# A nanobody against a Lactobacillaceae cysteine desulfurase

Target, a cysteine desulfurase from Lactobacillaceae (possibly a single domain of it): MEKNQAQVLGDNDIYEINPDVKKYSLLDAGFVEGRNDHFKLQRPISGTSPYDARYLLKITISEGFSHLKMAITDKSGLHNLNIYKGKDTKSEIDDYKFMMNFLQEKNIVIKK

Starting nanobody (VHH): DVQLVESGGGLVQPGGSLRLSCVASGFIFALDSFGWVRQAPGKGLEWVSDISLSGRTKYADSVKGRFAISRDNAKNTLYLQMNRLKPEDTAVYYCARHSWVLIGGEYVVESIAGQGTQVTVSS

In silico complex, binder last:
């Protein structure tokens, strides 16, 4: 898989950094700029209720917009999880796909 | 700054309809969940409905089948369509933003509401 591409566990969709991505688009979408030109997005995936989030979506864009990392983790952010194998996770999958569509609309990523 | 401004309330006869609006600013509307709560005279807050970022809805039993929550992400606006209104629906209605904040290394839900809009159902 190319450095500018990423795929979370169990997902058939592969995402790629949009070659036209702009810093202002990342910031407008909730990415936080860190050290060494790392831009990081971390958001809980709310599922069936805002009060019961079980998963965290993590996305990093770095190396001058050439390196994409993506993961869905537990709430701690430490353990990668496959939401497609989780118990009753249709709502979380829907929210994850919606978040990724939002990032596509903002010209941040392209679905391959 | 986060702002939520409710509107669309008023006086309506039993059986009538109203559509409430909530215009939001100061945050990424499309990525948050929202809801409606209400407060009848002399009573506490009562949850009415929630809508997720992907559009899934939930309703209190007292309003199921009569109320419909919706959102328009292009207009940063949340709606509540209220049909077949009853006197017991009389209340101040508040829209609420449900967001995730990091406190002590854990994400917790923070809910912020606007100033409210009065709905009165009376003959």
């Amino acid at each position: 898989m190319e450095k500018n591409q990423a795929q979370v566990l169990g997902d058939n969709d592969i995402y790629e950094i949009n070659p036209d991505v702009k810093k202002y688009s990342l910031l407008d979408a909730g990415f936080v700029e860190g050290r060494n030109d790392h831009f990081k997005l971390q958001r809980p995936i709310s599922g069936t209720s805002p009060y019961d989030a079980r998963y965290l979506l993590k996305i990093t864009i770095s190396e001058g917009f050439s390196h994409l990392k993506m993961a869905i983790t537990d709430k701690s952010g430490l353990h990668n999880l496959n939401i497609y194998k989780g118990k009753d996770t249709k709502s979380e999958i829907d929210d994850y796909k919606f978040m990724m569509n939002f990032l596509q609309e903002k010209n941040i990523v392209i679905k391959k | 700054d986060v702002q939520l401004v409710e509107s669309g309330g008023g006086l309506v006869q039993p059986g009538g309809s109203l559509r409430l609006s909530c215009v939001a600013s100061g945050f990424i509307f499309a990525l948050d969940s929202f809801g409606w709560v209400r407060q009848a005279p002399g009573k506490g807050l009562e949850w009415v409905s929630d809508i997720s970022l992907s559009g899934r809805t939930k309703y209190a039993d007292s309003v199921k089948g009569r109320f419909a929550i919706s959102r328009d992400n292009a207009k940063n606006t949340l709606y509540l369509q209220m049909n077949r209104l009853k006197p017991e629906d009389t209340a101040v209605y508040y829209c609420a933003r449900h967001s995730w904040v990091l406190i002590g290394g854990e994400y917790v839900v923070e809910s912020i509401a606007g100033q409210g809009t009065q709905v009165t159902v009376s003959s």

The site has two main parts. A target helix presents acidic Asp94 and Asp95 beside hydrophobic Phe98, Met99 and Phe102. Next to it, a strand carrying Gln42, Arg43 and Pro44 leads into a loop containing Thr48, Pro50 and Tyr51. The nanobody's CDR1 and CDR2 mainly face the helix, while CDR3 covers the strand and loop.

Every structure and outcome here comes from prediction, and none has been measured. Residues are numbered sequentially along each chain, without an antibody numbering scheme. Each trial mutates the baseline, meaning the best binder design so far, and is compared with it.

## CDR2 and CDR3 around the target loop

Trial 1 makes R56S in CDR2, and the design is predicted to bind more tightly. Binder Arg56 forms a salt bridge with target Asp95 and hydrogen bonds to target Gly47 and Ser91, whereas serine only grazes target Thr48 and Asp94. Binder Ser52 now hydrogen bonds to target Asp95, although the salt bridge from binder Asp32 to target Arg43 is lost. Removing the long side chain may let CDR2 settle better against the helix. R56S enters the baseline.

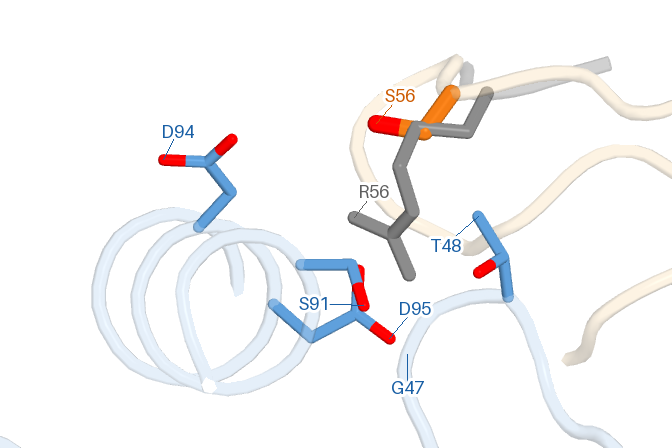
R56S beside target Gly47, Thr48, Ser91, Asp94 and Asp95, with the old side chain in gray, the new one in orange and target residues in blue. These views use one predicted model apiece and draw its polar contacts as dashes; only those that persist from model to model count as bonds in the text.

Trial 2, H98W at the start of CDR3, comes out far behind in the prediction. Both histidine and tryptophan rest against target Pro50 and Tyr51. Elsewhere, binder Val109 reaches target Pro50, and binder Ala30 leaves target Phe98. These small shifts do not explain so large a drop, though the bigger ring may fit poorly.

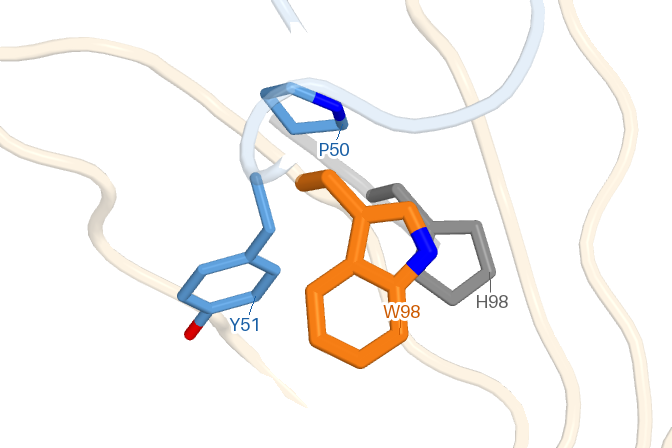
H98W next to target Pro50 and Tyr51.

Trial 3 pairs T57Y in CDR2 with Y107W in CDR3, and predicted affinity increases. Binder residue 57 only brushes target Thr48 in either form. Binder Trp107 keeps the tyrosine's contacts with target Pro44 and Leu56 and extends to target Gln42 and Lys75. The broader ring is a plausible source of the gain, but neither mutation is tested alone. Both are carried forward.

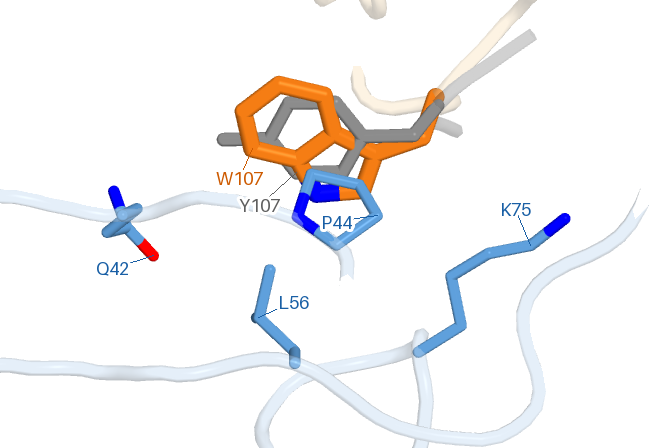
Y107W among target Gln42, Pro44, Leu56 and Lys75.

## CDR1 and CDR2 along the helix and loop

Trial 4 combines L31F in CDR1 with D50M at the base of CDR2, leaving predicted affinity about the same. Binder Phe31 retains leucine's backbone hydrogen bond to target Arg43 and its contacts with target Met99 and Phe102, while also leaning on target Arg43 and Phe98. Binder Met50 touches target Thr48 as well as the Pro50 that aspartate already meets. The extra contact brings no net benefit, and the two effects could offset each other. Neither mutation is kept.

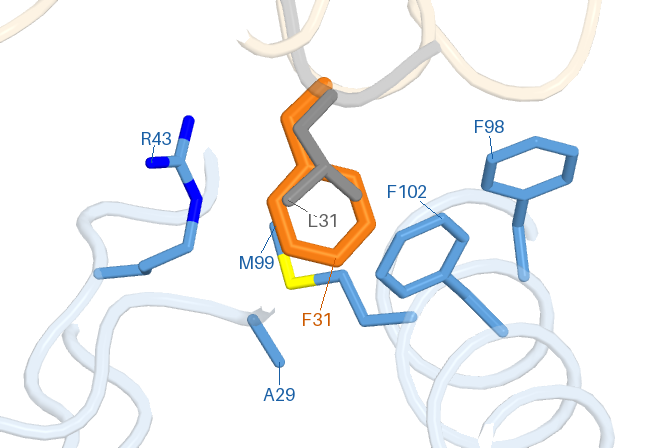
L31F with target Ala29, Arg43, Phe98, Met99 and Phe102.

Trial 5, S33V in CDR1, is predicted to impair binding. Serine hardly reaches target Pro50, while valine sits against it. An added nonpolar contact would ordinarily seem helpful, so the contacts leave this loss unexplained. The baseline keeps Ser33.

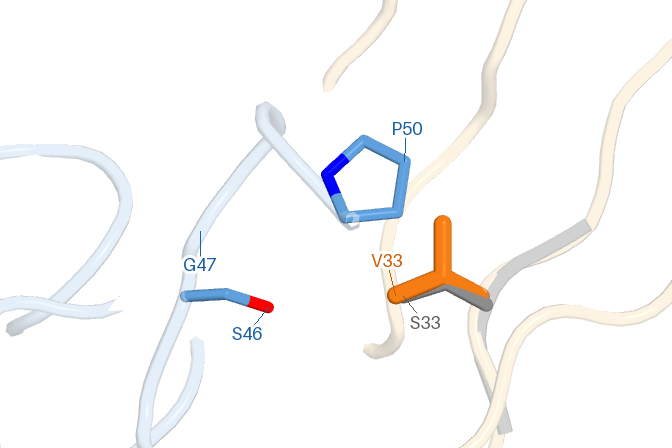
S33V near target Ser46, Gly47 and Pro50.

Trial 6 introduces S54N in CDR2, and predicted affinity decreases. Binder Ser54 nestles against target Asp94, Asp95 and Phe98, with both backbone and side-chain hydrogen bonds to Asp95. Asparagine still touches target Asp94 and bonds to Asp95, but gives up the backbone bond and the Phe98 contact. Binder Ser52 also loses its bond to target Asp95, suggesting that the larger amide disturbs a closely fitted polar network.

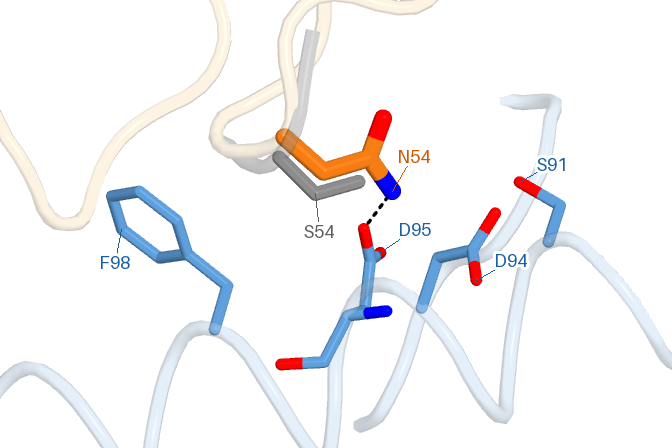
S54N facing target Ser91, Asp94, Asp95 and Phe98.

In trial 7, L53F in CDR2 gives a design predicted to bind far more weakly. Leucine lies against target Asp95 and Phe98, and phenylalanine additionally reaches target Arg43 and Met99. On either side, however, binder Ser52 loses its hydrogen bond to target Asp95, and binder Ser54 loses its backbone bond to the same residue. The ring probably gains its contacts by pushing CDR2 out of position.

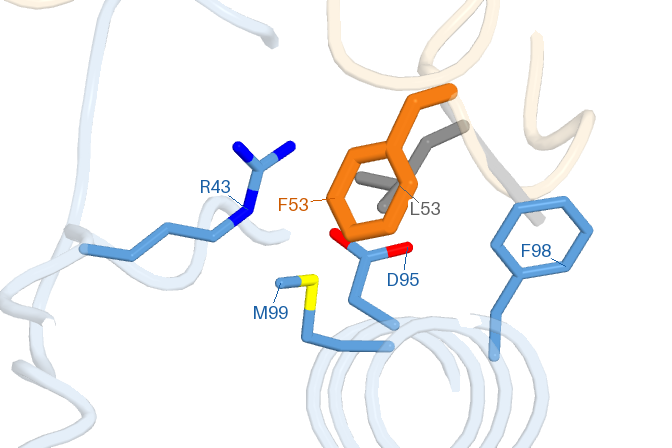
L53F among target Arg43, Asp95, Phe98 and Met99.

Trial 8 makes Y57T and K58E at the end of CDR2 and comes out about level in the prediction. Binder residue 57 loses its faint contact with target Thr48, while residue 58 touches that threonine whether it is lysine or glutamate. CDR1 gains some contacts, and binder Ser52 loses its bond to target Asp95. Both mutated positions appear tolerant, unless their effects cancel. The baseline retains Tyr57 and Lys58.

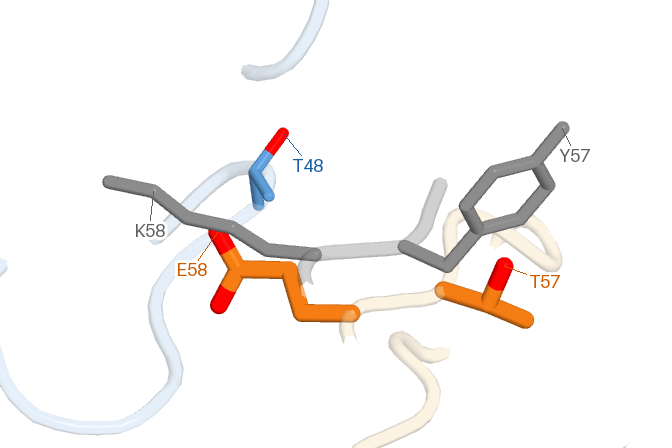
K58E and Y57T beside target Thr48.

## CDR3 on the loop and CDR2 on the helix

Trial 9 changes CDR3 with H98Y and W100Q, and predicted affinity decreases sharply. Binder Tyr98 stays against target Pro50 and Tyr51 but lacks histidine's hydrogen bond to the latter. Binder Trp100 spans target Pro44, Tyr51, Asp52 and Ala53, of which glutamine keeps only Pro44, adding a hydrogen bond to target Ser46. Losing the broad aromatic surface is a likely cost, although this trial cannot divide the loss between the mutations.

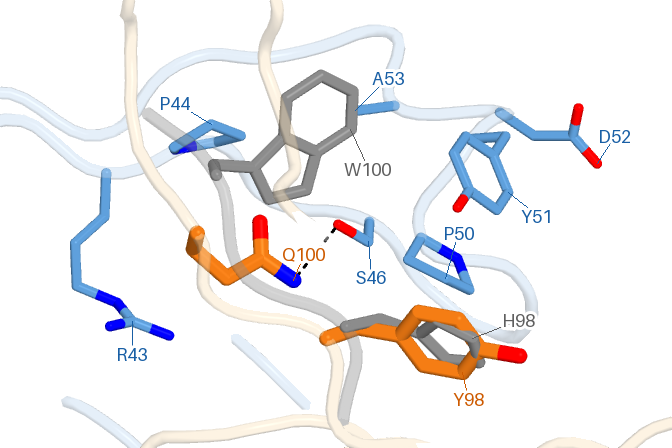
W100Q and H98Y with target Pro44, Ser46, Pro50, Tyr51, Asp52 and Ala53.

Trial 10, L53F with the CDR3 mutation S111T, is predicted to impair binding severely. Binder residue 111 merely skims target Tyr51 before and after. Binder Phe53 again adds target Arg43 and Met99, while binder Ser54 again loses its contact with target Asp94 and its backbone bond to Asp95. The result resembles L53F alone, with no sign of rescue by the threonine.

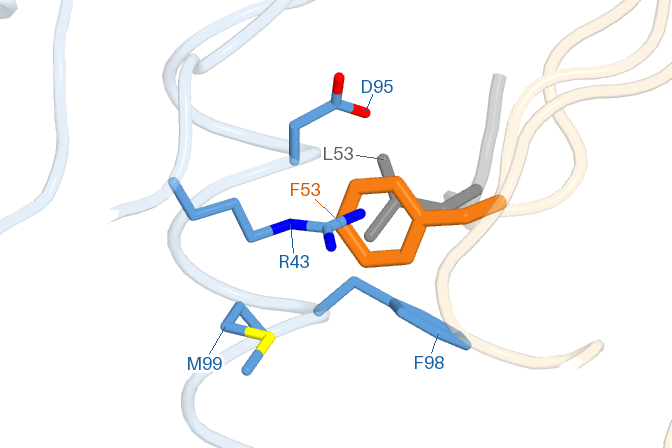
L53F alongside target Arg43, Asp95, Phe98 and Met99.

Trial 11, S56H in CDR2, is predicted to improve binding. Serine sits at the fringe of target Thr48, Ser91 and Asp94, whereas histidine lies against all of them and hydrogen bonds to Asp94. CDR1 also gains contacts with target Ala29, Arg43 and Phe102. The compact, polar ring seems to fill the gap without disturbing the neighboring serines. His56 joins the baseline.

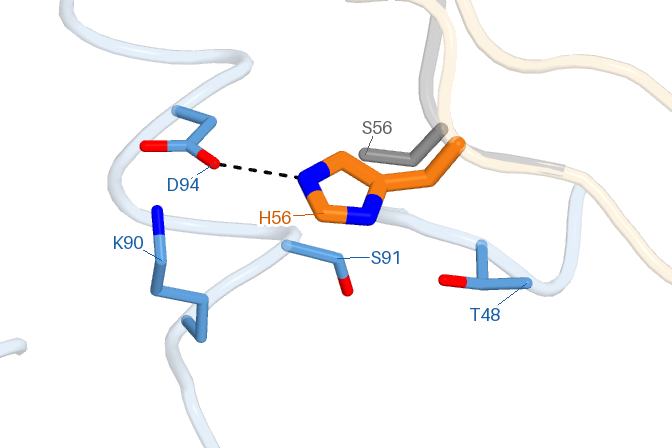
S56H near target Thr48, Lys90, Ser91 and Asp94.

Trial 12 makes H98M, and the design is predicted to bind much more weakly. Methionine preserves histidine's contacts with target Pro50 and Tyr51. The losses appear farther away: binder Asp32 loses a salt bridge to target Arg43, and binder Leu31 and Leu53 make less contact with target Arg43 and Met99, respectively. Since tryptophan also fares badly here, histidine's particular size and polarity may help seat the whole nanobody.

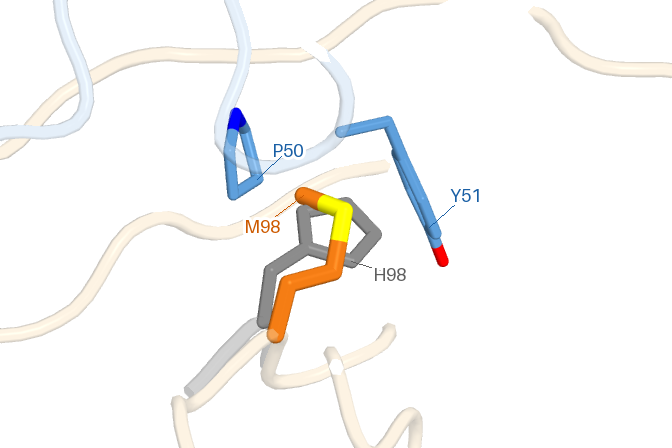
H98M against target Pro50 and Tyr51.

With W100I in trial 13, predicted affinity decreases steeply. In this baseline, binder Trp100 covers target Pro44, Tyr51, Asp52 and Ala53 and hydrogen bonds to target Ser46. Isoleucine reaches only target Pro44 and Pro50, and its side chain cannot donate a hydrogen bond. Hydrophobicity alone appears insufficient at a position where the indole supplies both a wide face and a polar NH.

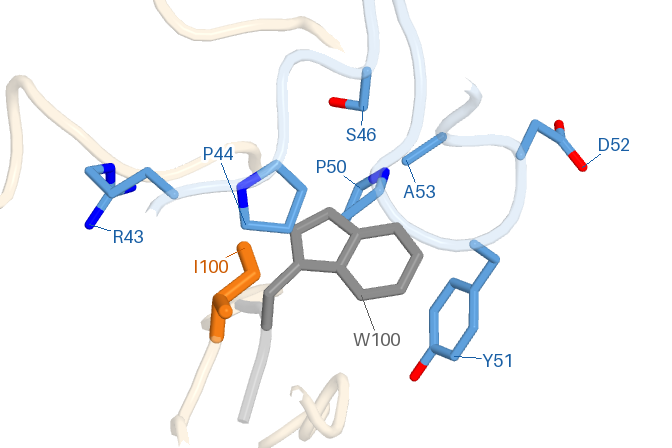
W100I with target Pro44, Ser46, Pro50, Tyr51, Asp52 and Ala53.

Trial 14, V109Q in CDR3, comes out ahead in the prediction. Both side chains lean on target Tyr51, and the only new contact is a distant one between binder Leu31 and target Phe98. Glutamine may suit a partly exposed position better than valine, but the contacts offer no clear explanation. Gln109 is carried forward.

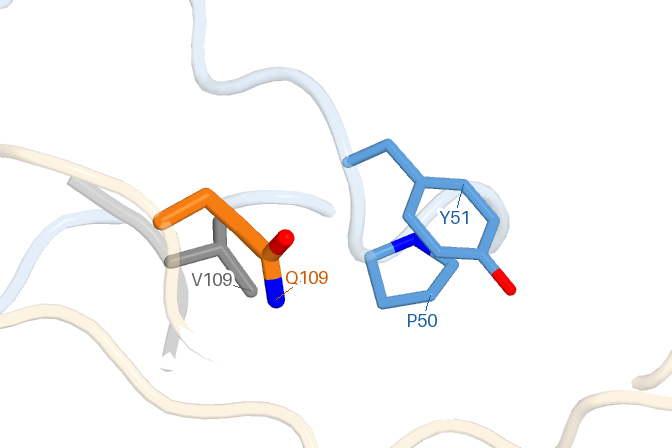
V109Q beside target Pro50 and Tyr51.

## The tip and base of CDR2

Trial 15 makes H56R, which is predicted to impair binding. Arginine forms a salt bridge with target Asp94 and a hydrogen bond to target Ser91, but lacks histidine's contact with target Thr48. The hydrogen bonds from binder Ser52 to target Asp95 and from binder Asp50 to target Tyr51 disappear. As in trial 1, arginine here coincides with a missing Ser52 bond, so its length may cost more than its complementary charge provides.

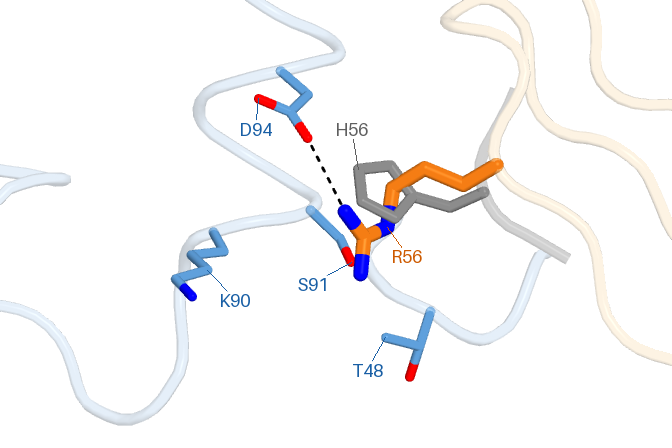
H56R near target Thr48, Lys90, Ser91 and Asp94.

In trial 16, S54D yields a design predicted to bind far more weakly. Serine's hydrogen bonds to target Asp95 give way to a carboxylate close to both Asp94 and Asp95, although contact with target Phe98 remains. Binder Ser52 and His56 also lose contacts with the helix. Charge repulsion probably compounds the poor fit suggested by the similarly sized asparagine.

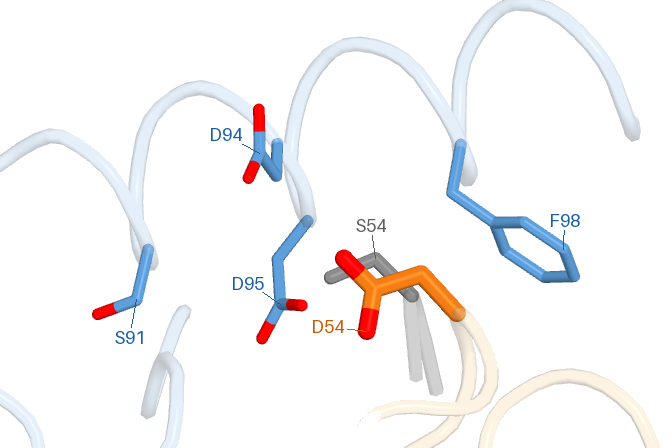
S54D facing target Ser91, Asp94, Asp95 and Phe98.

Trial 17 combines I28N in CDR1 with L53F and comes out far behind in the prediction. In the baseline, binder Ile28 touches target Ala29 and Phe102, and binder Leu53 meets target Asp95, Phe98 and Met99. The mutant cannot be placed reliably on the target, so its contacts are unknown. Because L53F alone already causes a large predicted loss, the effect of I28N remains open.

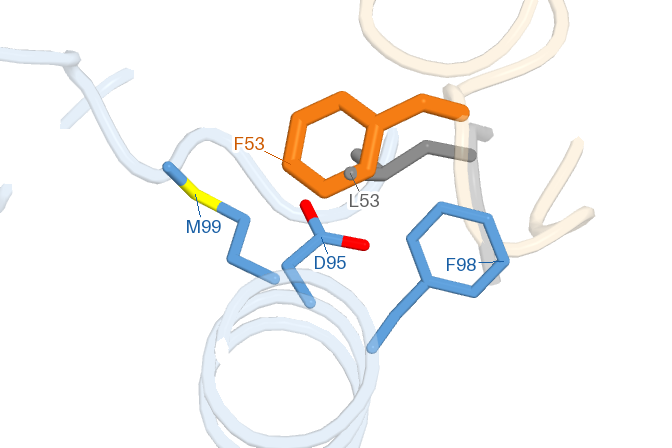
L53F with target Asp95, Phe98 and Met99.

Trial 18 introduces L53Y, and predicted affinity decreases greatly. Like leucine, tyrosine contacts target Asp95, Phe98 and Met99, but the backbone hydrogen bond between binder Ser54 and target Asp95 is lost. Phenylalanine breaks the same bond, which supports the inference that an aromatic ring here distorts the neighboring backbone.

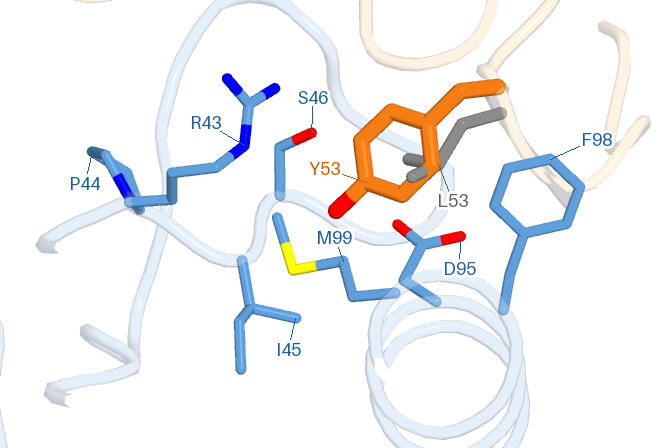
L53Y among target Arg43, Pro44, Ile45, Ser46, Asp95, Phe98 and Met99.

Trial 19, D50I at the base of CDR2, is predicted to impair binding substantially. Binder Asp50 lies against target Pro50 and Tyr51 and hydrogen bonds to the tyrosine. Isoleucine touches target Thr48 and Pro50 but cannot make that bond. Despite some new contacts elsewhere, binder His98 loses its hold on target Pro50 and Tyr51. Aspartate may help position the target loop, yet methionine is tolerated alongside L31F in trial 4, so isoleucine's branched shape may matter more than the missing bond.

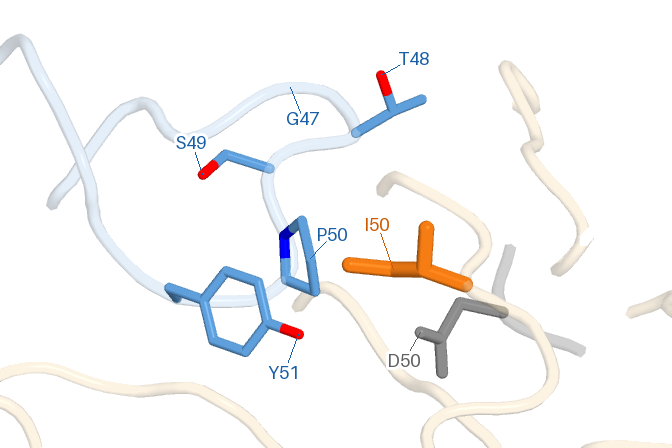
D50I along target Gly47, Thr48, Ser49, Pro50 and Tyr51.

## The whole interface

The best design overall is the one from trial 14. It differs from the starting nanobody by R56H, T57Y, Y107W and V109Q, is predicted to bind far more tightly, and has a confidently modelled interface.

Final nanobody: DVQLVESGGGLVQPGGSLRLSCVASGFIFALDSFGWVRQAPGKGLEWVSDISLSGHYKYADSVKGRFAISRDNAKNTLYLQMNRLKPEDTAVYYCARHSWVLIGGEWVQESIAGQGTQVTVSS

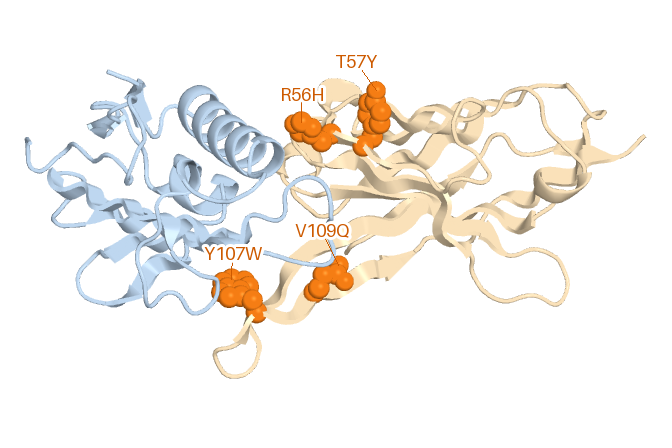
The whole final complex, with the target in pale blue, the binder in pale orange and side chains that differ from the start as orange spheres.

Against the acidic part of the target helix, the predictions favor compact hydrogen-bonding side chains: binder Ser52 and Ser54 for target Asp95, and binder His56 for target Asp94. The adjoining hydrophobic patch of target Phe98, Met99 and Phe102 is covered by binder Ile28, Ala30, Leu31 and Leu53, with binder Asp32 pairing with target Arg43 nearby.

On the target strand and loop, the predictions favor a broad aromatic surface at binder Trp100, and the best design adds another at Trp107, with both touching target Pro44. Around target Pro50 and Tyr51, the preferred binder residues are the polar Asp50, His98 and Gln109.

The binder changes to avoid, according to the predictions, are aromatic rings at 53, asparagine and especially aspartate at 54, arginine at 56, valine at 33, isoleucine at 50, and replacement of His98 or Trp100. Extra contacts or a salt bridge do not by themselves raise predicted affinity on this target. The favored side chains fit while leaving the hydrogen bonds around target Asp95 intact.